# Editing a nanobody against a Bradyrhizobium protein

The target is a glutathione S-transferase C-terminal domain-containing protein from Bradyrhizobium.

Target sequence, possibly one domain of the protein: IFIRNRQNPPLLPRDALQRAKVRAFALAIACDTHPVQNLKVLARLRELGLAEEKVQDWAAWVNREGLAACETLIRSEPGPFCFGDVPTLADLCLVPQLANARRFGVDVSAYPRLLEAEAAAKALPAFVNAAPEKQPDAE

Starting nanobody: EVQLVESGGGLVQAGGSLRLSCVASGITLGLKYNAWYRQPPGNERDWVATIRDDRTYYADSVKGRFTVSRDNAKNTLYLQMNSLEPEDTATYYCWDRKKDIWGQGTLVTVSS

This is the structural model for those sequences.
């Protein structure tokens, strides 16, 4: 990904330690947060008999746990993006997940570094094209 | 001794304006990374605005109404707050991100 586009900042840093941190953040969303509350899982919970309120609570809980972990991962990192003054793969994963969390009623004010990173990312044209999603898993 | 001191808080009617100041001593706010946070009564601390270099970022709830700026000659960070609403009532804190230093806060009360 990094060597494919000289017109955009690399999505993974060249430094091995920073690259590992970016990947860990991205995996916290892509493997531990988003899939656990995607459309397929929520539909299955309804099939198993959970009332819609409980299904929504499941998704909100997953988002709170995942975003809290993400906030911790970047608490000490320089900003305003997740890992410094340019966006990375972490920022690409974060912005849709925050939108998803809001759709499930999560109070994201608890994650100030994530909100700062979101604001920085949304100031870039690439993130402006991410239209509001109709459903949480349709992002 | 490193210290951040906020001032400019007070009671203001809804729709009004206030300008908060944050003066640093013992450190330079110039090219550093600074932010404003606020804590509404009985609630957790919320991010309000960030200034780093020439760039500024705002929480959605204040965007278009609040402006963060700094004066390097006076080592002072500012928050201009316009069109104030009762929901803006909070203690406002200045933060230096690199040193992880907070001021003691200044109370803003917006009455309806």
């Amino acid at each position: 990904i990094f060597i494919r586009n000289r017109q955009n900042p690399p999505l993974l840093p060249r430094d091995a330690l920073q690259r590992a941190k970016v990947r860990a953040f991205a995996l916290a969303i892509a493997c531990d947060t988003h899939p656990v509350q995607n459309l397929k899982v929520l539909a299955r919970l309804r099939e198993l008999g959970l009332a819609e309120e409980k299904v929504q609570d499941w998704a909100a809980w997953v988002n709170r746990e995942g975003l809290a972990a993400c906030e911790t991962l970047i608490r000490s990192e320089p900003g305003p993006f997740c890992f410094g003054d340019v966006p990375t793969l972490a920022d690409l994963c974060l912005v849709p997940q925050l939108a998803n969390a809001r759709r499930f009623g999560v109070d994201v004010s608890a994650y100030p570094r994530l909100l700062e990173a979101e604001a920085a990312a949304k100031a870039l044209p690439a993130f402006v094209n991410a239209a509001p999603e109709k459903q949480p898993d349709a992002e | 001794e490193v210290q951040l001191v906020e001032s400019g808080g007070g009671l203001v009617q809804a729709g009004g304006s206030l300008r908060l100041s944050c003066v640093a001593s013992g450190i330079t706010l110039g090219l550093k990374y600074n932010a404003w946070y606020r804590q509404p009564p009985g609630n957790e601390r919320d991010w309000v605005a960030t200034i780093r270099d020439d760039r500024t970022y705002y929480a959605d709830s204040v965007k278009g109404r609040f402006t963060v700026s700094r004066d390097n000659a006076k080592n002072t960070l500012y928050l201009q707050m316009n069109s104030l609403e009762p929901e803006d009532t909070a203690t406002y804190y200045c933060w230096d991100r690199k040193k992880d230093i907070w001021g003691q806060g200044t109370l803003v009360t917006v009455s309806s």

All structures and binding outcomes here are computed predictions, and none comes from an experiment.

## Around the binder's CDR1 and neighboring loops

Is the binder edit N34→I good or bad for binding?

Prediction: Good, by a large margin. Neither side chain at this CDR1 position keeps steady contact with the target, but the nanobody shifts. In its framework, Y37 gains a hydrogen bond to the backbone of target P112 and E44 forms a salt bridge with target R102, while binder Y33 and W47 give up some packing. The hydrophobic isoleucine may act indirectly, by changing how the loop sits. N34→I joins the parent sequence, the best design so far, on which each new candidate is built.

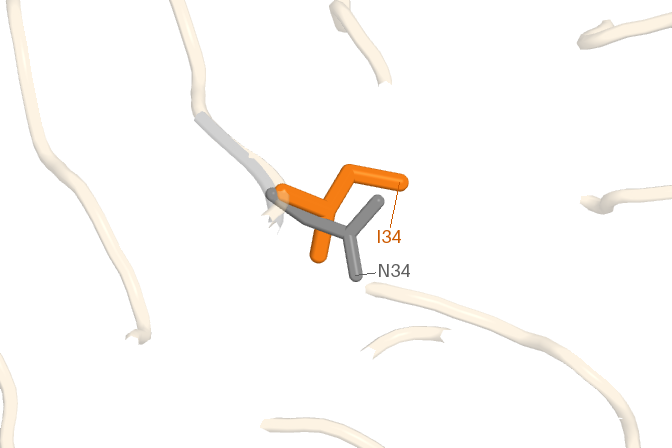
N34→I, with the old side chain in gray overlaid on the new pose in orange; target residues, otherwise blue, are too distant to appear. In every panel, a dashed line is a polar contact in that particular model; the text counts only contacts that most of the models share.

Does a candidate with Y57→R and W95→M outperform the parent sequence?

Prediction: No, it falls far short. In the parent, CDR2's Y57 rests against target P80 and hydrogen-bonds to target D85, while CDR3's W95 lies against target P112 and R113. The candidate cannot be placed reliably on the target. Aromatic rings pack well against proline, so losing both plausibly hurts, though their effects cannot be separated.

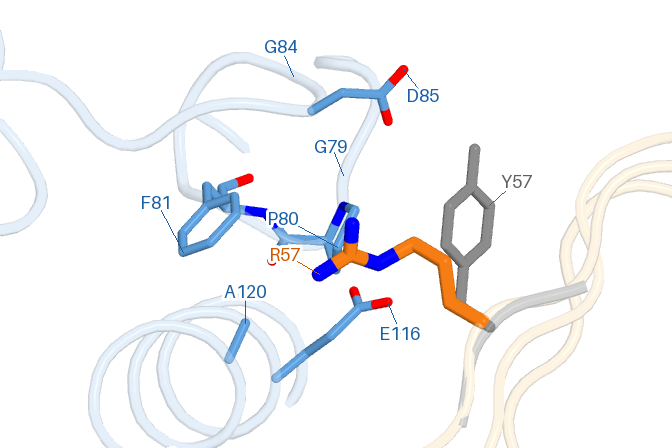
Y57→R, overlaid on the parent's pose near target P80, D85, E116 and A120.

Is G30→R an improvement or a regression?

Prediction: A large regression. Neither residue at this CDR1 position holds a contact with the target, yet the binder moves. Its Y33 gains contacts with target G79, but its Y37 hydrogen bond and E44 salt bridge disappear. No direct contact explains the move.

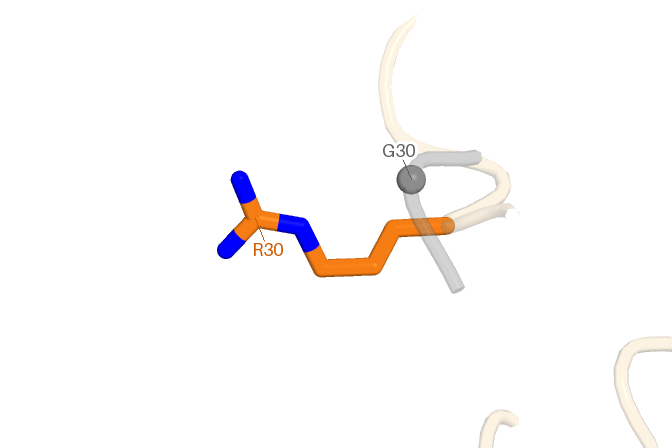
G30→R, with the parent overlaid on the new pose and no target residue close enough to show.

Are Y33→R and R52→L, together, good or bad for binding?

Prediction: Very bad. In the parent, CDR1's Y33 hydrogen-bonds to target R113 and E116, and CDR2's R52 lies along target P78 and G79, bonding to the latter's backbone. With both replaced, no dependable binding arrangement emerges. Leucine's side chain cannot hydrogen-bond, and an arginine near target R113 could be repelled, so either edit may contribute.

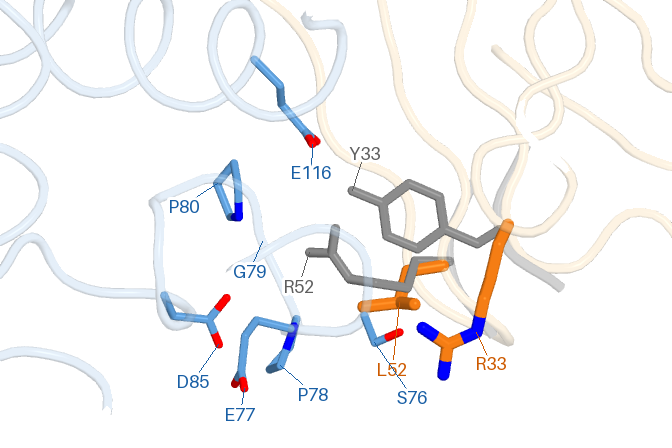
Y33→R and R52→L, overlaid on the parent's pose near target P78, G79, P80, D85 and E116.

## CDR2 and the target loop around P80

Does the pair R52→Y and D100→N outperform the parent sequence?

Prediction: Yes, it does. Binder Y52 trades the arginine's contacts with target P78 and G79 for packing against target P80 and D85, with a hydrogen bond to D85. Tyrosine seems suited to this spot, offering a ring for the proline and a hydroxyl for the carboxylate.

In CDR3, N100 gives up the aspartate's salt bridge to target R75. The binder also repositions: its Y33 gains packing against target G79, P80 and E116, while its Y37 hydrogen bond and E44 salt bridge are lost. Neither edit can take sole credit, and both enter the parent sequence.

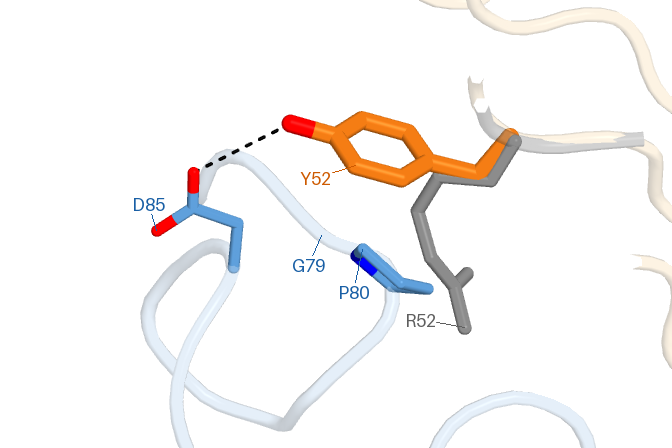
R52→Y near target G79, P80 and D85, with the previous binder overlaid on the new pose.

Is Y52→S with Y58→L an improvement or a regression?

Prediction: A large regression. The short serine still meets target P80 but no longer reaches target D85, and L58 loses the tyrosine's glancing contact with target A119. The binder shifts, and its Y33 loses both its packing against target G79 and P80 and its hydrogen bond to target E116. Position 52 loses more directly, but the pair leaves the blame unsettled.

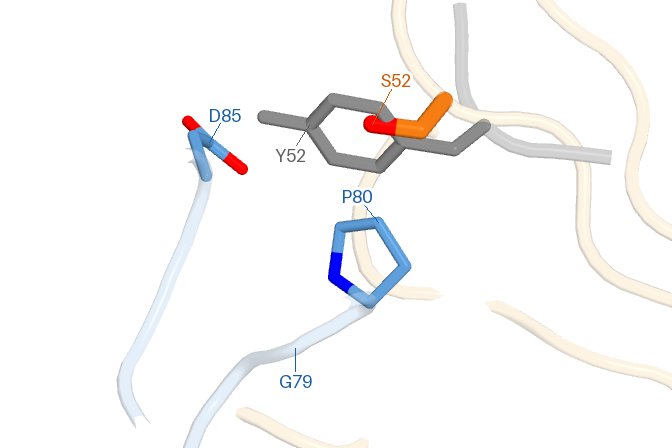
Y52→S beside target G79, P80 and D85.

Is R55→K good or bad for binding?

Prediction: Bad. The CDR2 arginine only grazes target F81 and D85, and lysine keeps the charge without any lasting contact. Binder Y33 also slips off target P80. These small changes do not clearly explain the decline.

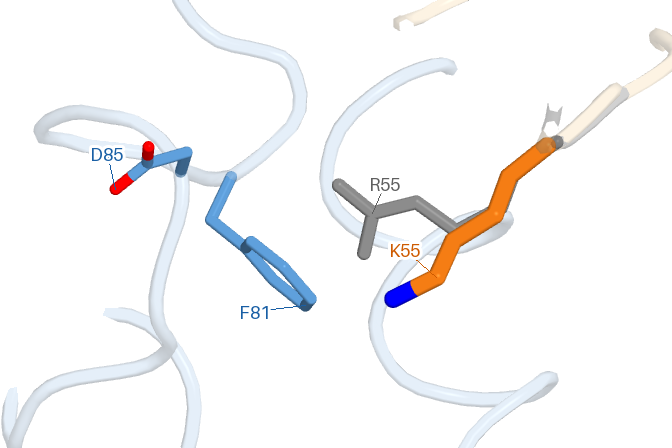
R55→K with target F81 and D85.

Does Y57→L outperform the parent sequence?

Prediction: No, it underperforms. Binder Y57 spans the target's loop at P80 and its helix at A119, A120 and A123. Leucine keeps only A119 and A120, and as the binder moves, its Y33 loses its loop packing and its bond to target E116. Hydrophobic character alone seems insufficient without the ring's reach.

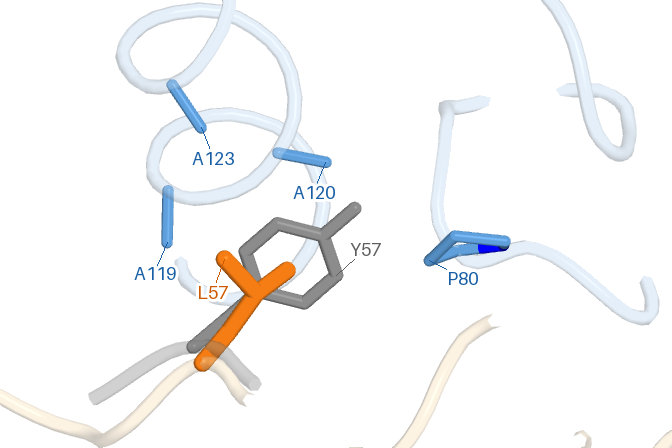
Y57→L with target P80, A119, A120 and A123.

## CDR1 and the edge of CDR2

Is Y33→M an improvement or a regression?

Prediction: A large regression. Binder Y33 also links loop and helix, lying against target G79, P80 and E116 and hydrogen-bonding to E116. Methionine touches only the loop, at target P78 and G79, and has no hydroxyl to offer the glutamate. Binder R97 loses its bond to the backbone of target E77 as well. The broken link to the helix is a likely cause.

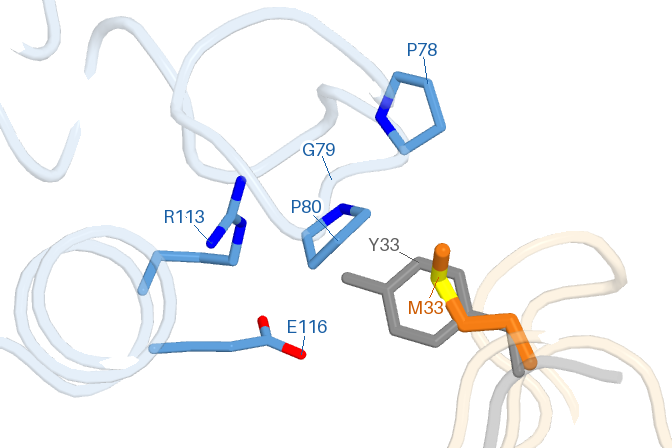
Y33→M among target P78, G79, P80, R113 and E116.

Are G30→R and L31→G, together, good or bad for binding?

Prediction: Bad. Neither CDR1 position engages the target steadily, before or after. Elsewhere, binder Y52 loses its hydrogen bond to target D85, and binder R97 presses against the similarly charged target R113. A change in the loop's shape could be responsible, but the evidence is indirect.

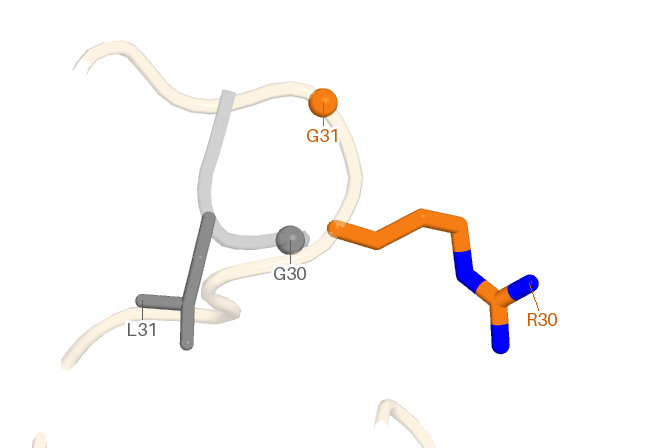
G30→R and L31→G, with no target residue near enough to draw.

Does G30→R combined with R55→K outperform the parent sequence?

Prediction: No, it performs on par. Binder R30 makes no lasting contact, and K55 loses only the arginine's light touch on target F81 and D85. Binder Y33 stays against target P80 this time, though the contacts do not reveal why the pair is tolerated when R55→K alone is not. The parent sequence stays unchanged.

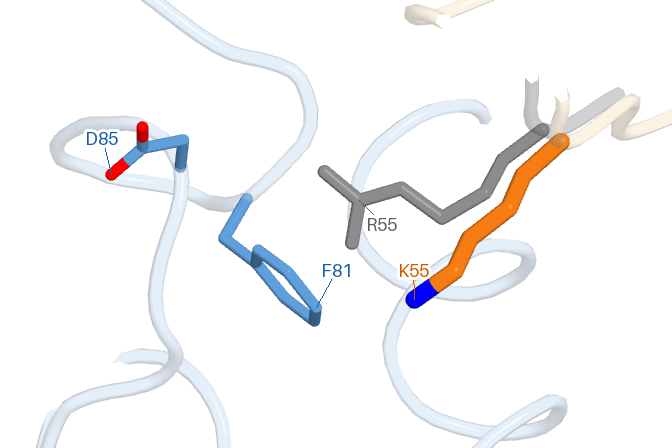
The R55→K edit with target F81 and D85.

Is Y52→N with R55→Y an improvement or a regression?

Prediction: A large regression. Both new side chains merely brush target D85, so a tyrosine at 55 does not replace the packing and hydrogen bond supplied by the one at 52. The binder shifts, its Y33 loses its loop packing and its bond to target E116, and its E44 approaches target D107, another negative charge.

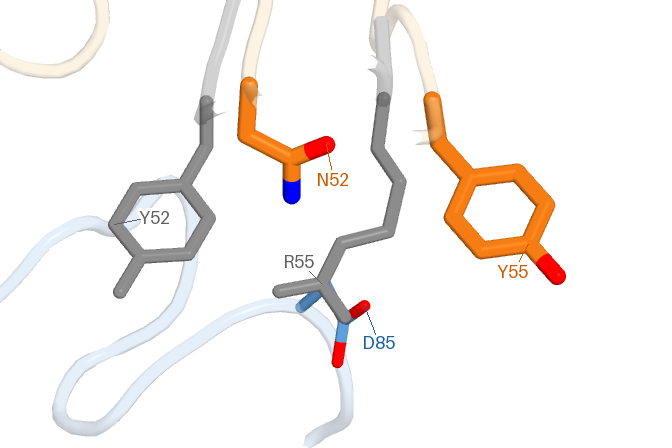
Y52→N and R55→Y near target D85, with the parent overlaid on the new pose.

## Across the three CDRs

Are D53→G and N100→D, together, good or bad for binding?

Prediction: Very bad. Neither CDR2 position 53 nor CDR3 position 100 has a stable target contact in either design, and restoring D100 does not restore its salt bridge to target R75. Binder Y33 again lets go of target G79 and P80 and loses its bond to target E116. The damage appears indirect and cannot be assigned to one edit.

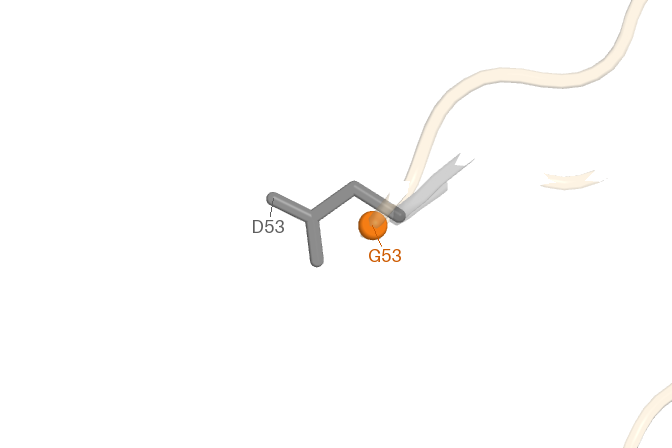
D53→G, with no target residue within drawing distance.

Does K98→D outperform the parent sequence?

Prediction: No, the two are about level. This CDR3 position has no steady partner on the target with either charge. The binder settles differently: its Y33 exchanges target P80 for P78 and R113, its W47 leaves target P112 and L115, and its Y37 bonds to the backbone of target P112. The gains may offset the losses, and the edit is not kept.

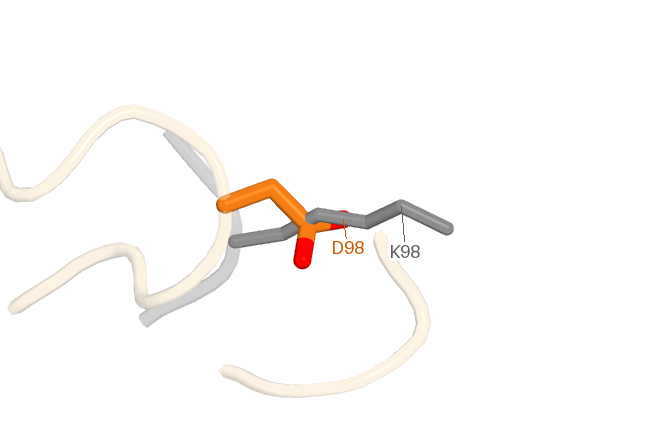
K98→D, with the parent overlaid on the new pose and no target residue close enough to show.

Is Y52→K an improvement or a regression?

Prediction: A large regression. Lysine forms a salt bridge with target D85, but packs against target P78 instead of P80. Binder Y33 meanwhile loses its hold on target P80 and E116. A complementary charge apparently cannot make up for the ring's fit.

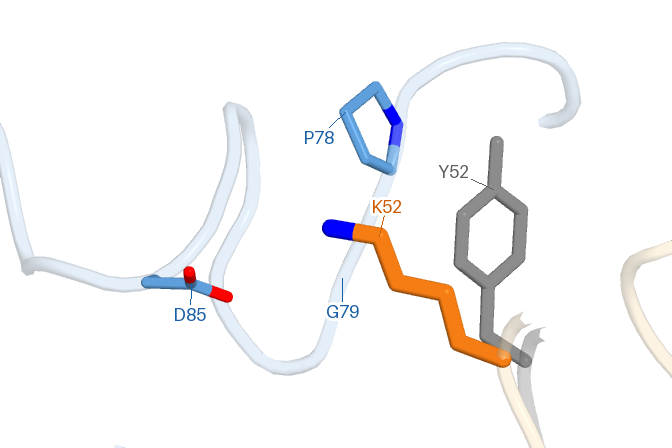
Y52→K near target P78, G79 and D85, with the parent overlaid on the new pose.

Is G30→R alone good or bad for binding in the current parent sequence?

Prediction: Neither. Binder position 30 still makes no steady contact, the interface is essentially unchanged, and the edit is not kept. Its heavy cost before R52→Y and D100→N therefore seems to depend on the surrounding sequence. The result also points to L31→G, alone or in combination, as the liability when paired with G30→R.

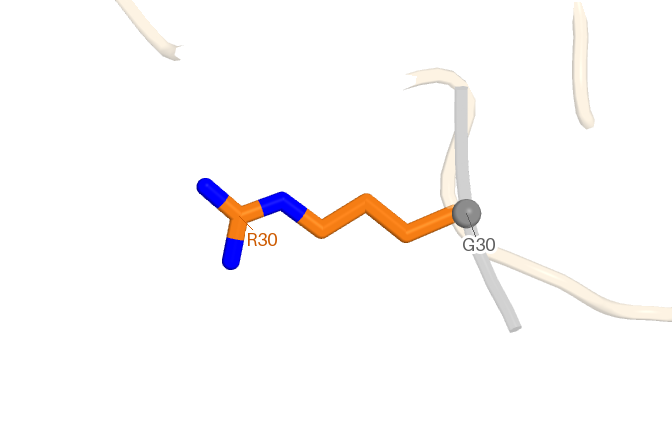
G30→R, with no target residue near enough to appear.

Does Y52→N alone outperform the parent sequence?

Prediction: No, it does far worse. Asparagine keeps contact with target P80 but loses target D85, and binder Y33 loses its loop packing and its bond to target E116. A new salt bridge from binder K98 to target D85 and a bond from binder R97 to the backbone of target P78 do not compensate. As with lysine, this suggests that Y52 helps hold the binder where Y33 can fit.

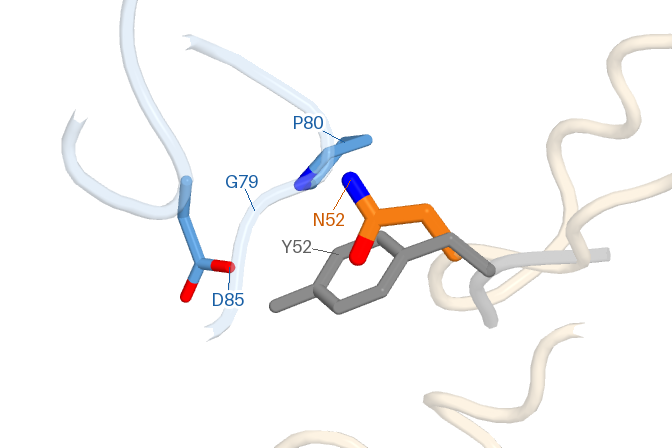
Y52→N beside target G79, P80 and D85.

## The whole interface

The best design carries N34→I, R52→Y and D100→N, and is predicted to bind far better than the starting nanobody, with a confidently modelled interface.

Final sequence: EVQLVESGGGLVQAGGSLRLSCVASGITLGLKYIAWYRQPPGNERDWVATIYDDRTYYADSVKGRFTVSRDNAKNTLYLQMNSLEPEDTATYYCWDRKKNIWGQGTLVTVSS

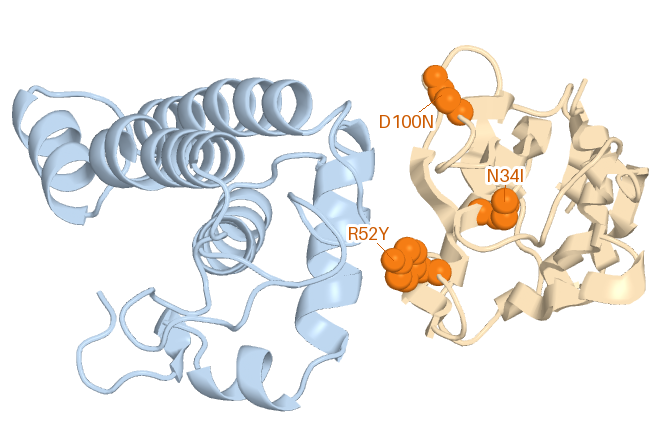
The final complex, with the target in pale blue, the binder in pale orange and the side chains changed by N34→I, R52→Y and D100→N as orange spheres.

The predictions favor a binder that grips both the target's E77–D85 loop and its P112–A123 helical surface, using tyrosines at binder positions 33, 52 and 57. All three lie against target P80. Y33 hydrogen-bonds to target E116, Y52 does the same with target D85, and Y57 extends across the target's helical alanines. Isoleucine is also favored over asparagine at binder position 34, despite having no steady contact.

Supporting contacts come from binder positions that remain unedited, so their preferences are untested. Aromatic Y37 and W47 cover target P112, with W47 reaching on to target L115, E116 and A119. Binder T50 bonds to target E116, and binder R97 to the backbone of target E77.

The predictions argue against swapping the three tyrosines for smaller or more flexible side chains, even when a salt bridge results. They also favor caution with edits outside the contact surface, which can disturb these residues from a distance. In particular, every candidate that loses the hydrogen bond between binder Y33 and target E116 is predicted to bind worse.